# Minibinder design against a DUF3052 domain-containing protein

The target is a DUF3052 domain-containing protein from Bacteroidota.

Target sequence: MSEKSIAQRLFIKPGYRVALIGAPDNFIDQIGDLPEKVIITRSVGKTTNIVQAFVENKEKLIDFLDNLFKENKELIIWIAYPKGTSKIKTSINRDSISKIALENYGMKSVAMISIDEKWASIRFKFI

Starting binder sequence: MMAELRRLYDRFDREVRARFPEARDFLDAGDDLVRVLEAGEFRGRPTYRQLDEIENEYAALIQENPALEDYFPQAFRIFSLAERIIRERDAQ

Predicted structure:
């Protein structure tokens, strides 16, 4: 089967404004070819189409969720976390992230992807 | 744990296949992973990669047909249980 790029897996489309929060230094290279007129930012704004946050632990997860811009209902929200096979020491995983997002922030998980051997990402929507 | 995985997968396969013929290859790949795990196999990174590919294929199906989001809670349980089984074998 052909592999999709990380940009394709994240639903990045032409003209999108994409916010990267806490991304590893090499993530821009990993994304692959971006569609035309995509703008990468370091923070979420009212015109942001997609946010991809990287959270290594519960503190960073909560920081991200507390500052998330809830008035943008069209925002595509991806939260990346270390896989169980990564060498990153952490107490969060796919189950705990999904539970916290749902119970404390009213967000349901609706898709998930593997970014690489270190990171997976879950897409959330506000209920 | 294996009996639960097989049971969850068969239900998911039946429901998704009945409504989404385009999911056939994805569902066949998922069944292949379950068979690998039923055989007691762990091949290191290739086994993890097999699960990763299945997760990515489902996300691609959802992108093409958003109605498949309705089945994500079932898929999430299946993927999480499969990952747990793989990790337990890795730790042996």
């Amino acid at each position: 089967m052909s592999e999709k790029s990380i940009a394709q897996r994240l639903f990045i489309k032409p003209g999108y404004r994409v916010a990267l929060i806490g991304a590893p230094d090499n993530f821009i290279d990993q994304i692959g070819d971006l569609p035309e007129k995509v703008i990468i930012t370091r923070s979420v704004g009212k015109t942001t189409n997609i946010v991809q946050a990287f959270v290594e632990n519960k503190e960073k997860l909560i920081d991200f969720l507390d500052n998330l811009f809830k008035e943008n209902k069209e925002l595509i929200i991806w939260i990346a976390y270390p896989k169980g096979t990564s060498k990153i020491k952490t107490s969060i995983n796919r189950d705990s992230i999904s539970k916290i997002a749902l119970e404390n922030y009213g967000m349901k998980s609706v898709a998930m992807i593997s970014i690489d051997e270190k990171w997976a990402s879950i897409r959330f929507k506000f209920i | 744990m294996m009996a639960e995985l097989r049971r969850l997968y068969d239900r998911f396969d039946r429901e998704v296949r009945a409504r989404f013929p385009e999911a056939r290859d994805f569902l066949d790949a998922g069944d292949d992973l379950v068979r690998v795990l039923e055989a007691g196999e762990f091949r290191g990174r290739p086994t993890y990669r097999q699960l990763d590919e299945i997760e990515n294929e489902y996300a691609a199906l959802i992108q093409e047909n958003p109605a498949l989001e309705d089945y994500f809670p079932q898929a999430f349980r299946i993927f999480s249980l499969a990952e747990r089984i793989i990790r337990e074998r890795d730790a042996q």

All structures and binding effects described here were computed, not measured in a laboratory.

## The edges of the interface

The first variant made the changes Y48Q, S80L and R87Q in the starting binder. Y48, in helix 3, had rested on target T85; in helix 4, S80 had grazed target R94 and D95, and R87 had lain against target G84. The variant was predicted to destabilize the complex. Q48 still met T85, L80 packed on R94 and D95, and Q87 only brushed G84 and T85. Binder R84 gained a salt bridge to D95, but losing the tyrosine ring or placing leucine among charges may have cost more.

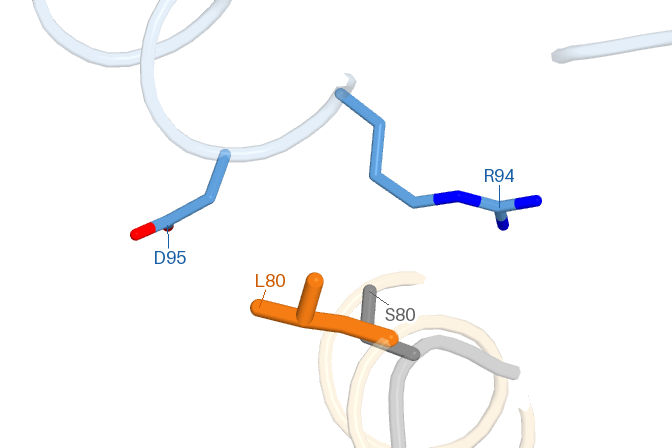
S80L beside target R94 and D95, with the old side chain gray, the new one orange and target residues blue. Dashes in these pictures mark polar contacts in a single prediction; a bond that most other predictions lack is treated as absent in the text.

D25I and Q63I came next, again on the starting binder. D25, in helix 2, had no steady target contact, while Q63, in helix 3, lay on target F11. The calculation strongly disfavored the pair. I63 touched target R9 as well as F11, and I25 stayed out of contact. These contacts did not explain the loss, although isoleucine cannot form glutamine's side-chain hydrogen bonds.

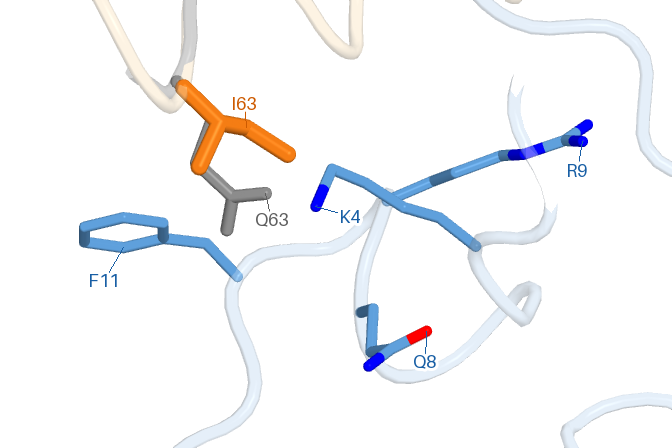
Q63I with target K4, Q8, R9 and F11.

A60W enlarged a helix 3 residue that touched target K4, and S80Q replaced the serine near target R94 and D95. The modelled interaction got weaker. W60 reached both K4 and target Q8, and Q80 hydrogen-bonded to D95. Added contact was not enough, perhaps because one or both sites suited a small side chain.

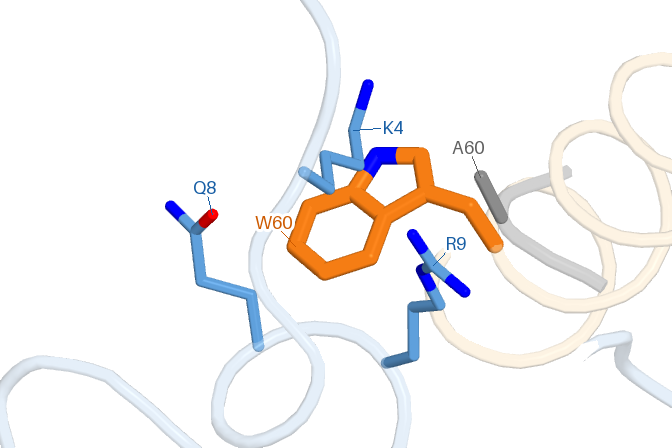
A60W with target K4, Q8 and R9.

## Helix 4 and the target's strand surface

F76L and R89L both altered helix 4. F76 had packed against target R94, S98 and M112, whereas R89 had no lasting contact. This variant was predicted to stabilize the complex and became the template, the best design so far and the base for further changes. L76 kept only R94, L89 stayed clear of the target, and binder S80 settled against R94. A smaller hydrophobic residue may have let the helix sit closer, though neither change was tested alone.

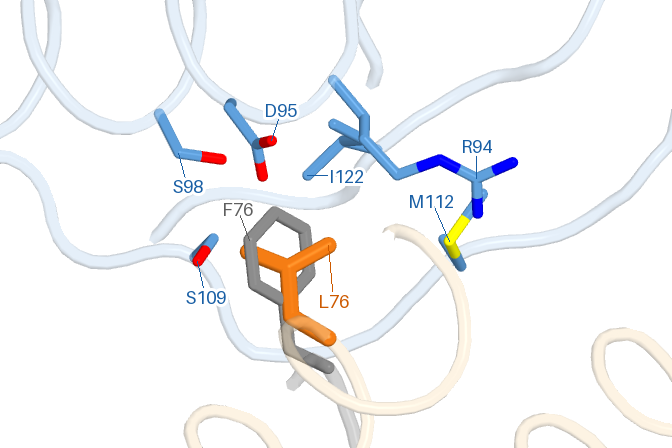
F76L with target R94, D95, S98, S109, M112 and I122.

F72M replaced a helix 4 ring lying across target S109, V110, A111 and M112, and E83D shortened a side chain salt-bridged to target R94. The pair was heavily disfavored, and no reliable binding pose emerged. Flexible methionine may have covered the strand poorly, or aspartate may have fallen short of the arginine.

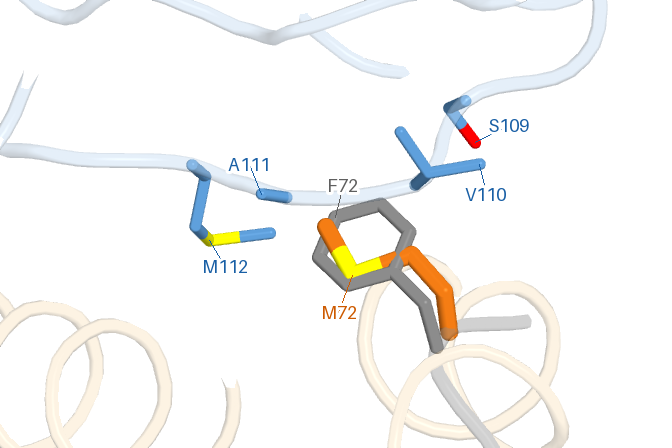
F72M with target S109, V110, A111 and M112.

I54L in helix 3 and P66E in helix 4 changed residues that had no consistent contact with the target. The modelled interaction got stronger, and both changes entered the template. L54 remained out of contact, but E66 formed a salt bridge with target K125, already a partner of binder E69. That added charge pairing was the likeliest reason, though an effect of L54 on the binder's fold remained possible.

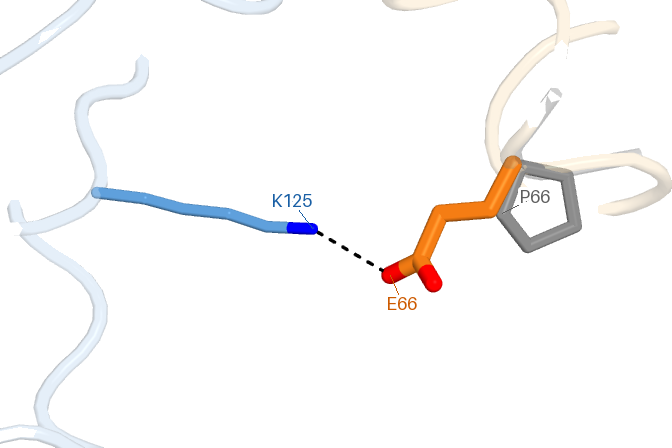
P66E with target K125.

## Helix 3 and the neighboring acidic residues

Y48Q, D52N and N56W ran along one face of helix 3. Y48 had touched target T85, D52 had paired with target K83 and rested on S114, and N56 had contacted target R9 while hydrogen-bonding to the S114 backbone. The variant was predicted to destabilize the complex greatly, and its placement on the target was uncertain. Removing the charge opposite K83 and forcing tryptophan into a polar backbone contact were both plausible causes.

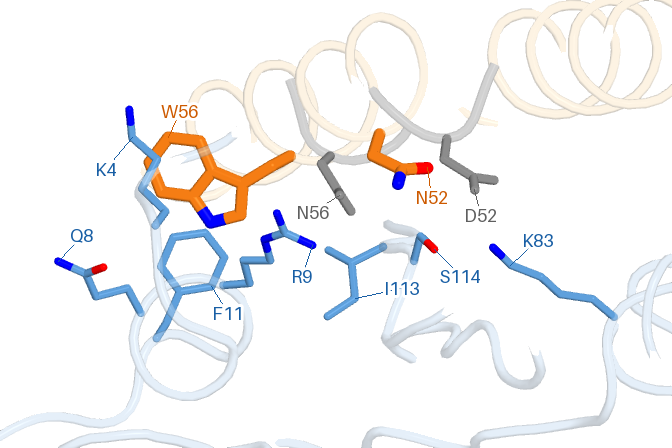
N56W and D52N with target K4, Q8, R9, F11, K83, I113 and S114.

A59V enlarged a helix 3 residue facing target F11, while E69I replaced the helix 4 glutamate that lay on target V110 and paired with K125. The calculation disfavored this variant by a wide margin and gave no trustworthy pose. Valine may have crowded a tight site, and isoleucine offered no charge to meet the lysine.

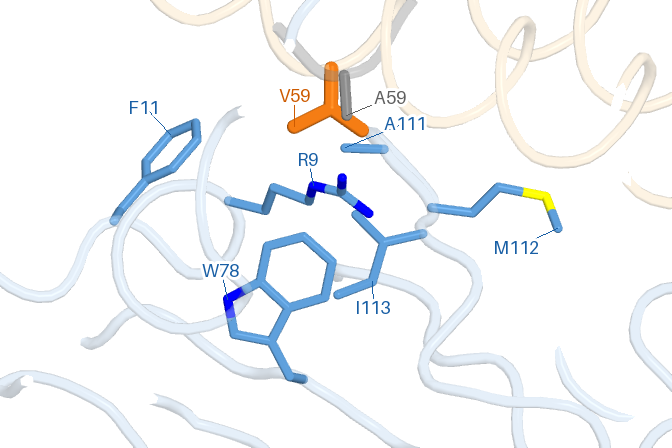
A59V with target R9, F11, W78, A111, M112 and I113.

E55I and E69Y each removed an acid. E55, in helix 3, had paired with target R94 and touched M112; E69 had met target V110 and K125. The modelled interaction became much weaker. I55 packed on target M112 and I113, and Y69 kept V110 and hydrogen-bonded to target R123. Both original salt bridges disappeared, along with the one from binder E66, while binder I62 lost target A111 and binder F79 lost M112. The new contacts apparently could not replace the charge pairs.

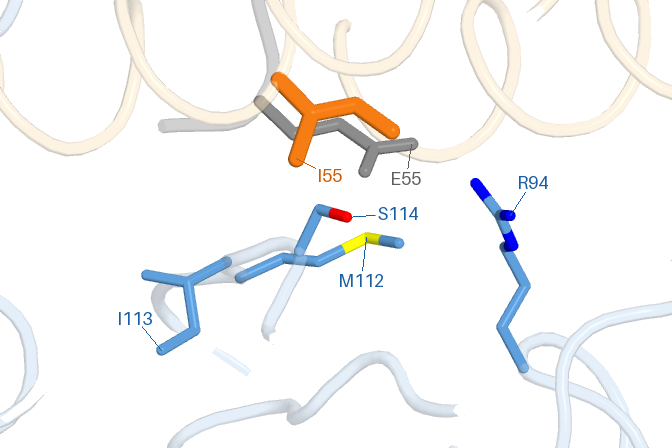
E55I with target R94, M112, I113 and S114.

The next variant combined F26L, N56D and A59G. F26, in helix 2, had no regular target contact; N56 had met target R9 and the S114 backbone, and A59 had touched target F11. A large destabilization was predicted. D56 kept the backbone hydrogen bond and gained a salt bridge to R9, but G59 left F11 and only grazed target M112. Binder A60 lost target K4, and binder E66 lost K125. Glycine may have loosened helix 3, or L26 may have disturbed the fold, outweighing the new charge pair.

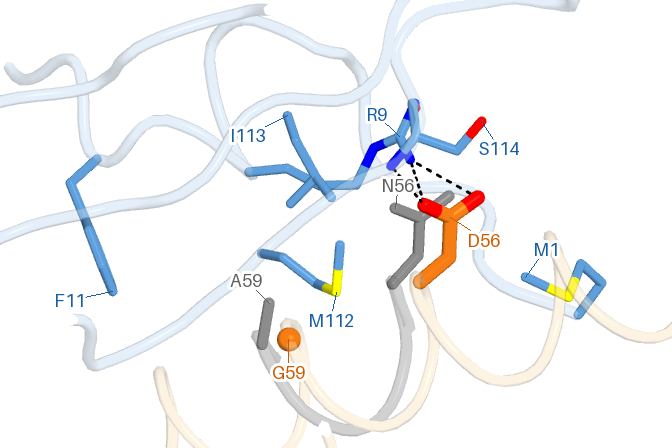
N56D and A59G with target M1, R9, F11, M112, I113 and S114.

N56S shortened the residue contacting target R9 and the S114 backbone, and E69K reversed the charge facing target K125. The variant was strongly disfavored, with no dependable pose. K69 probably repelled the target lysine, and serine may have been too short to keep the hydrogen bond.

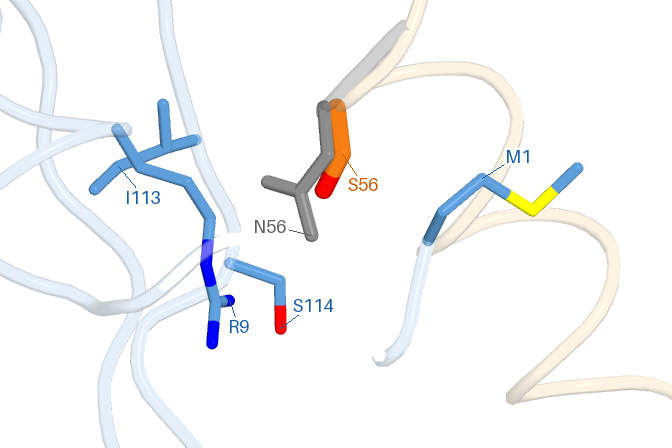
N56S with target M1, R9, I113 and S114, shown with the variant laid onto the earlier design's pose.

## The hydrophobic center and its polar flanks

I62L, F72V and L76N were tested together. I62, in helix 3, had packed on target F11 and A111, F72 had spanned target S109 through M112, and L76 had touched target R94. The modelled interaction weakened sharply. L62 lost F11, V72 lost A111, and N76 stayed against R94. Binder Y58 picked up target M112, but thinner hydrophobic coverage of the center probably mattered more.

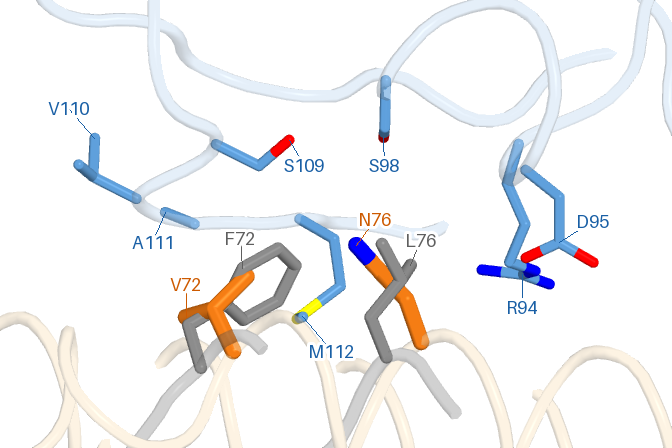
F72V and L76N with target R94, D95, S98, S109, V110, A111 and M112.

A59Q lengthened the residue against target F11, and F72Y added a hydroxyl to the ring over target S109 through M112. These changes were predicted to destabilize the complex severely, and the binder could not be placed with confidence. Each put extra bulk and a polar group into a largely nonpolar contact, which may have lacked room for them.

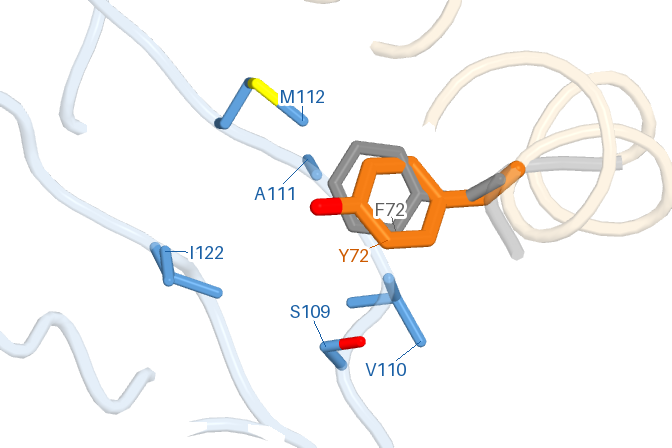
F72Y with target S109, V110, A111, M112 and I122.

D52Y replaced the aspartate that met target K83 and S114, while E66P restored the original proline in place of a partner of target K125. The calculation disfavored the variant. Y52 packed on K83 and S114 and hydrogen-bonded to target T85, whereas P66 made no stable contact and binder S80 slipped off target R94. The tyrosine's contacts seemingly fell short of replacing the lost salt bridges.

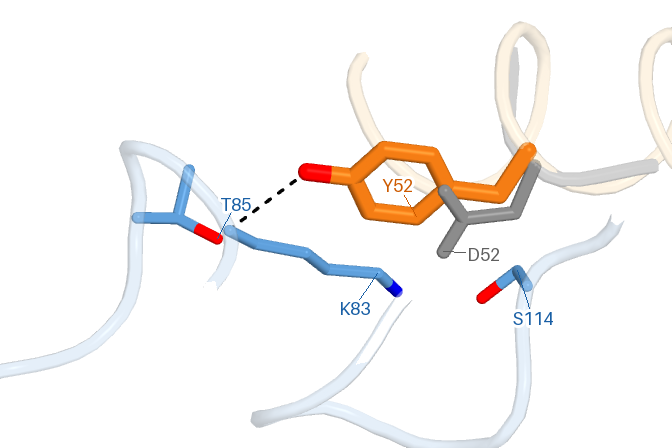
D52Y with target K83, T85 and S114.

E66G also removed that partner of target K125, this time alongside F72L at the ring covering target S109 through M112. The modelled interaction got far weaker, and no convincing pose was found. Leucine may have lacked the flat surface the strand needed, although the lost charge and glycine's flexibility could also have contributed.

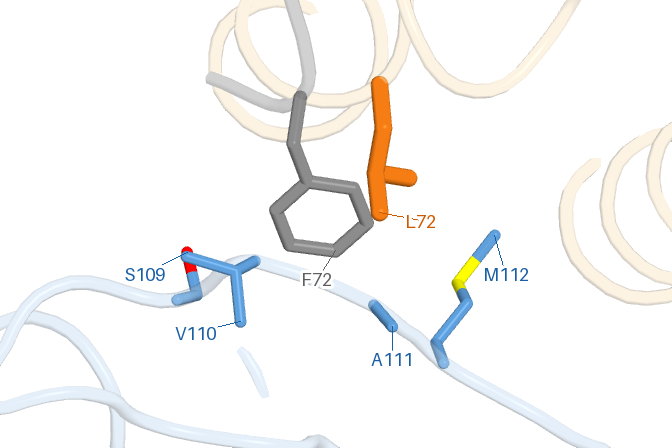
F72L with target S109, V110, A111 and M112.

## The patch around target G84 and T85

L8A in helix 1 was combined with I86Q and R87L in helix 4. L8 and I86 had no persistent target contacts, and R87 had rested on target G84. The calculation favored this variant, making it the template. L87 packed on G84 and T85, Q86 brushed T85, and A8 stayed out of contact. Binder D90 also gained a salt bridge to target K87. Leucine may have covered this patch better than arginine or the earlier glutamine, but its contribution was not isolated.

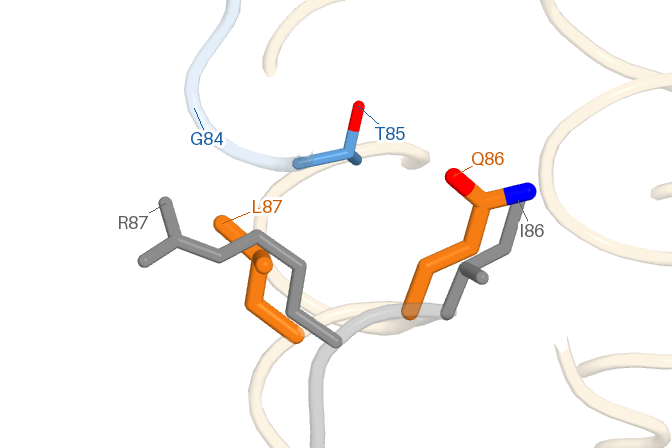
R87L and I86Q with target G84 and T85.

## What the predictions favor

That last template was the best design overall, carrying L8A, I54L, P66E, F76L, I86Q, R87L and R89L. Its modelled interaction was much stronger than the starting binder's, and its interface was predicted with confidence.

Final binder sequence: MMAELRRAYDRFDREVRARFPEARDFLDAGDDLVRVLEAGEFRGRPTYRQLDELENEYAALIQENEALEDYFPQALRIFSLAERIQLELDAQ

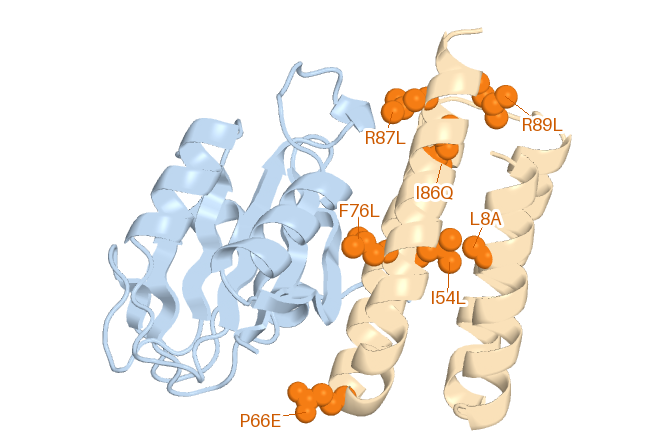
The whole final complex, with the target pale blue, the binder pale orange and side chains that differ from the start as orange spheres.

Because changes always came in groups, preferences at single positions remain inferences. The predictions favor a hydrophobic center, with binder F72 across target S109 through M112, binder A59 and I62 against target F11, and binder F79 on M112. Every variant that replaced F72 or A59 was strongly disfavored, which argues for keeping phenylalanine and alanine there. Leucine appeared in favored variants at binder positions 76, beside target R94, and 87, over target G84 and T85.

Around that center, the predictions favor acids facing the target's basic residues: binder D52 with K83, E55 and E83 with R94, E66 and E69 with K125, D90 with K87. The best design also paired binder R45 with target E117, kept binder Y48 on T85, and used binder N56 and Q63 to hydrogen-bond to the target backbone at S114 and Q8, respectively.

The calculations argue against neutralizing or reversing those acids, enlarging binder A60 or S80, and putting glycine into the contact helices. Extra contacts repeatedly appeared in disfavored variants, so the predictions favor preserving the central packing and its surrounding charge pairs before adding more.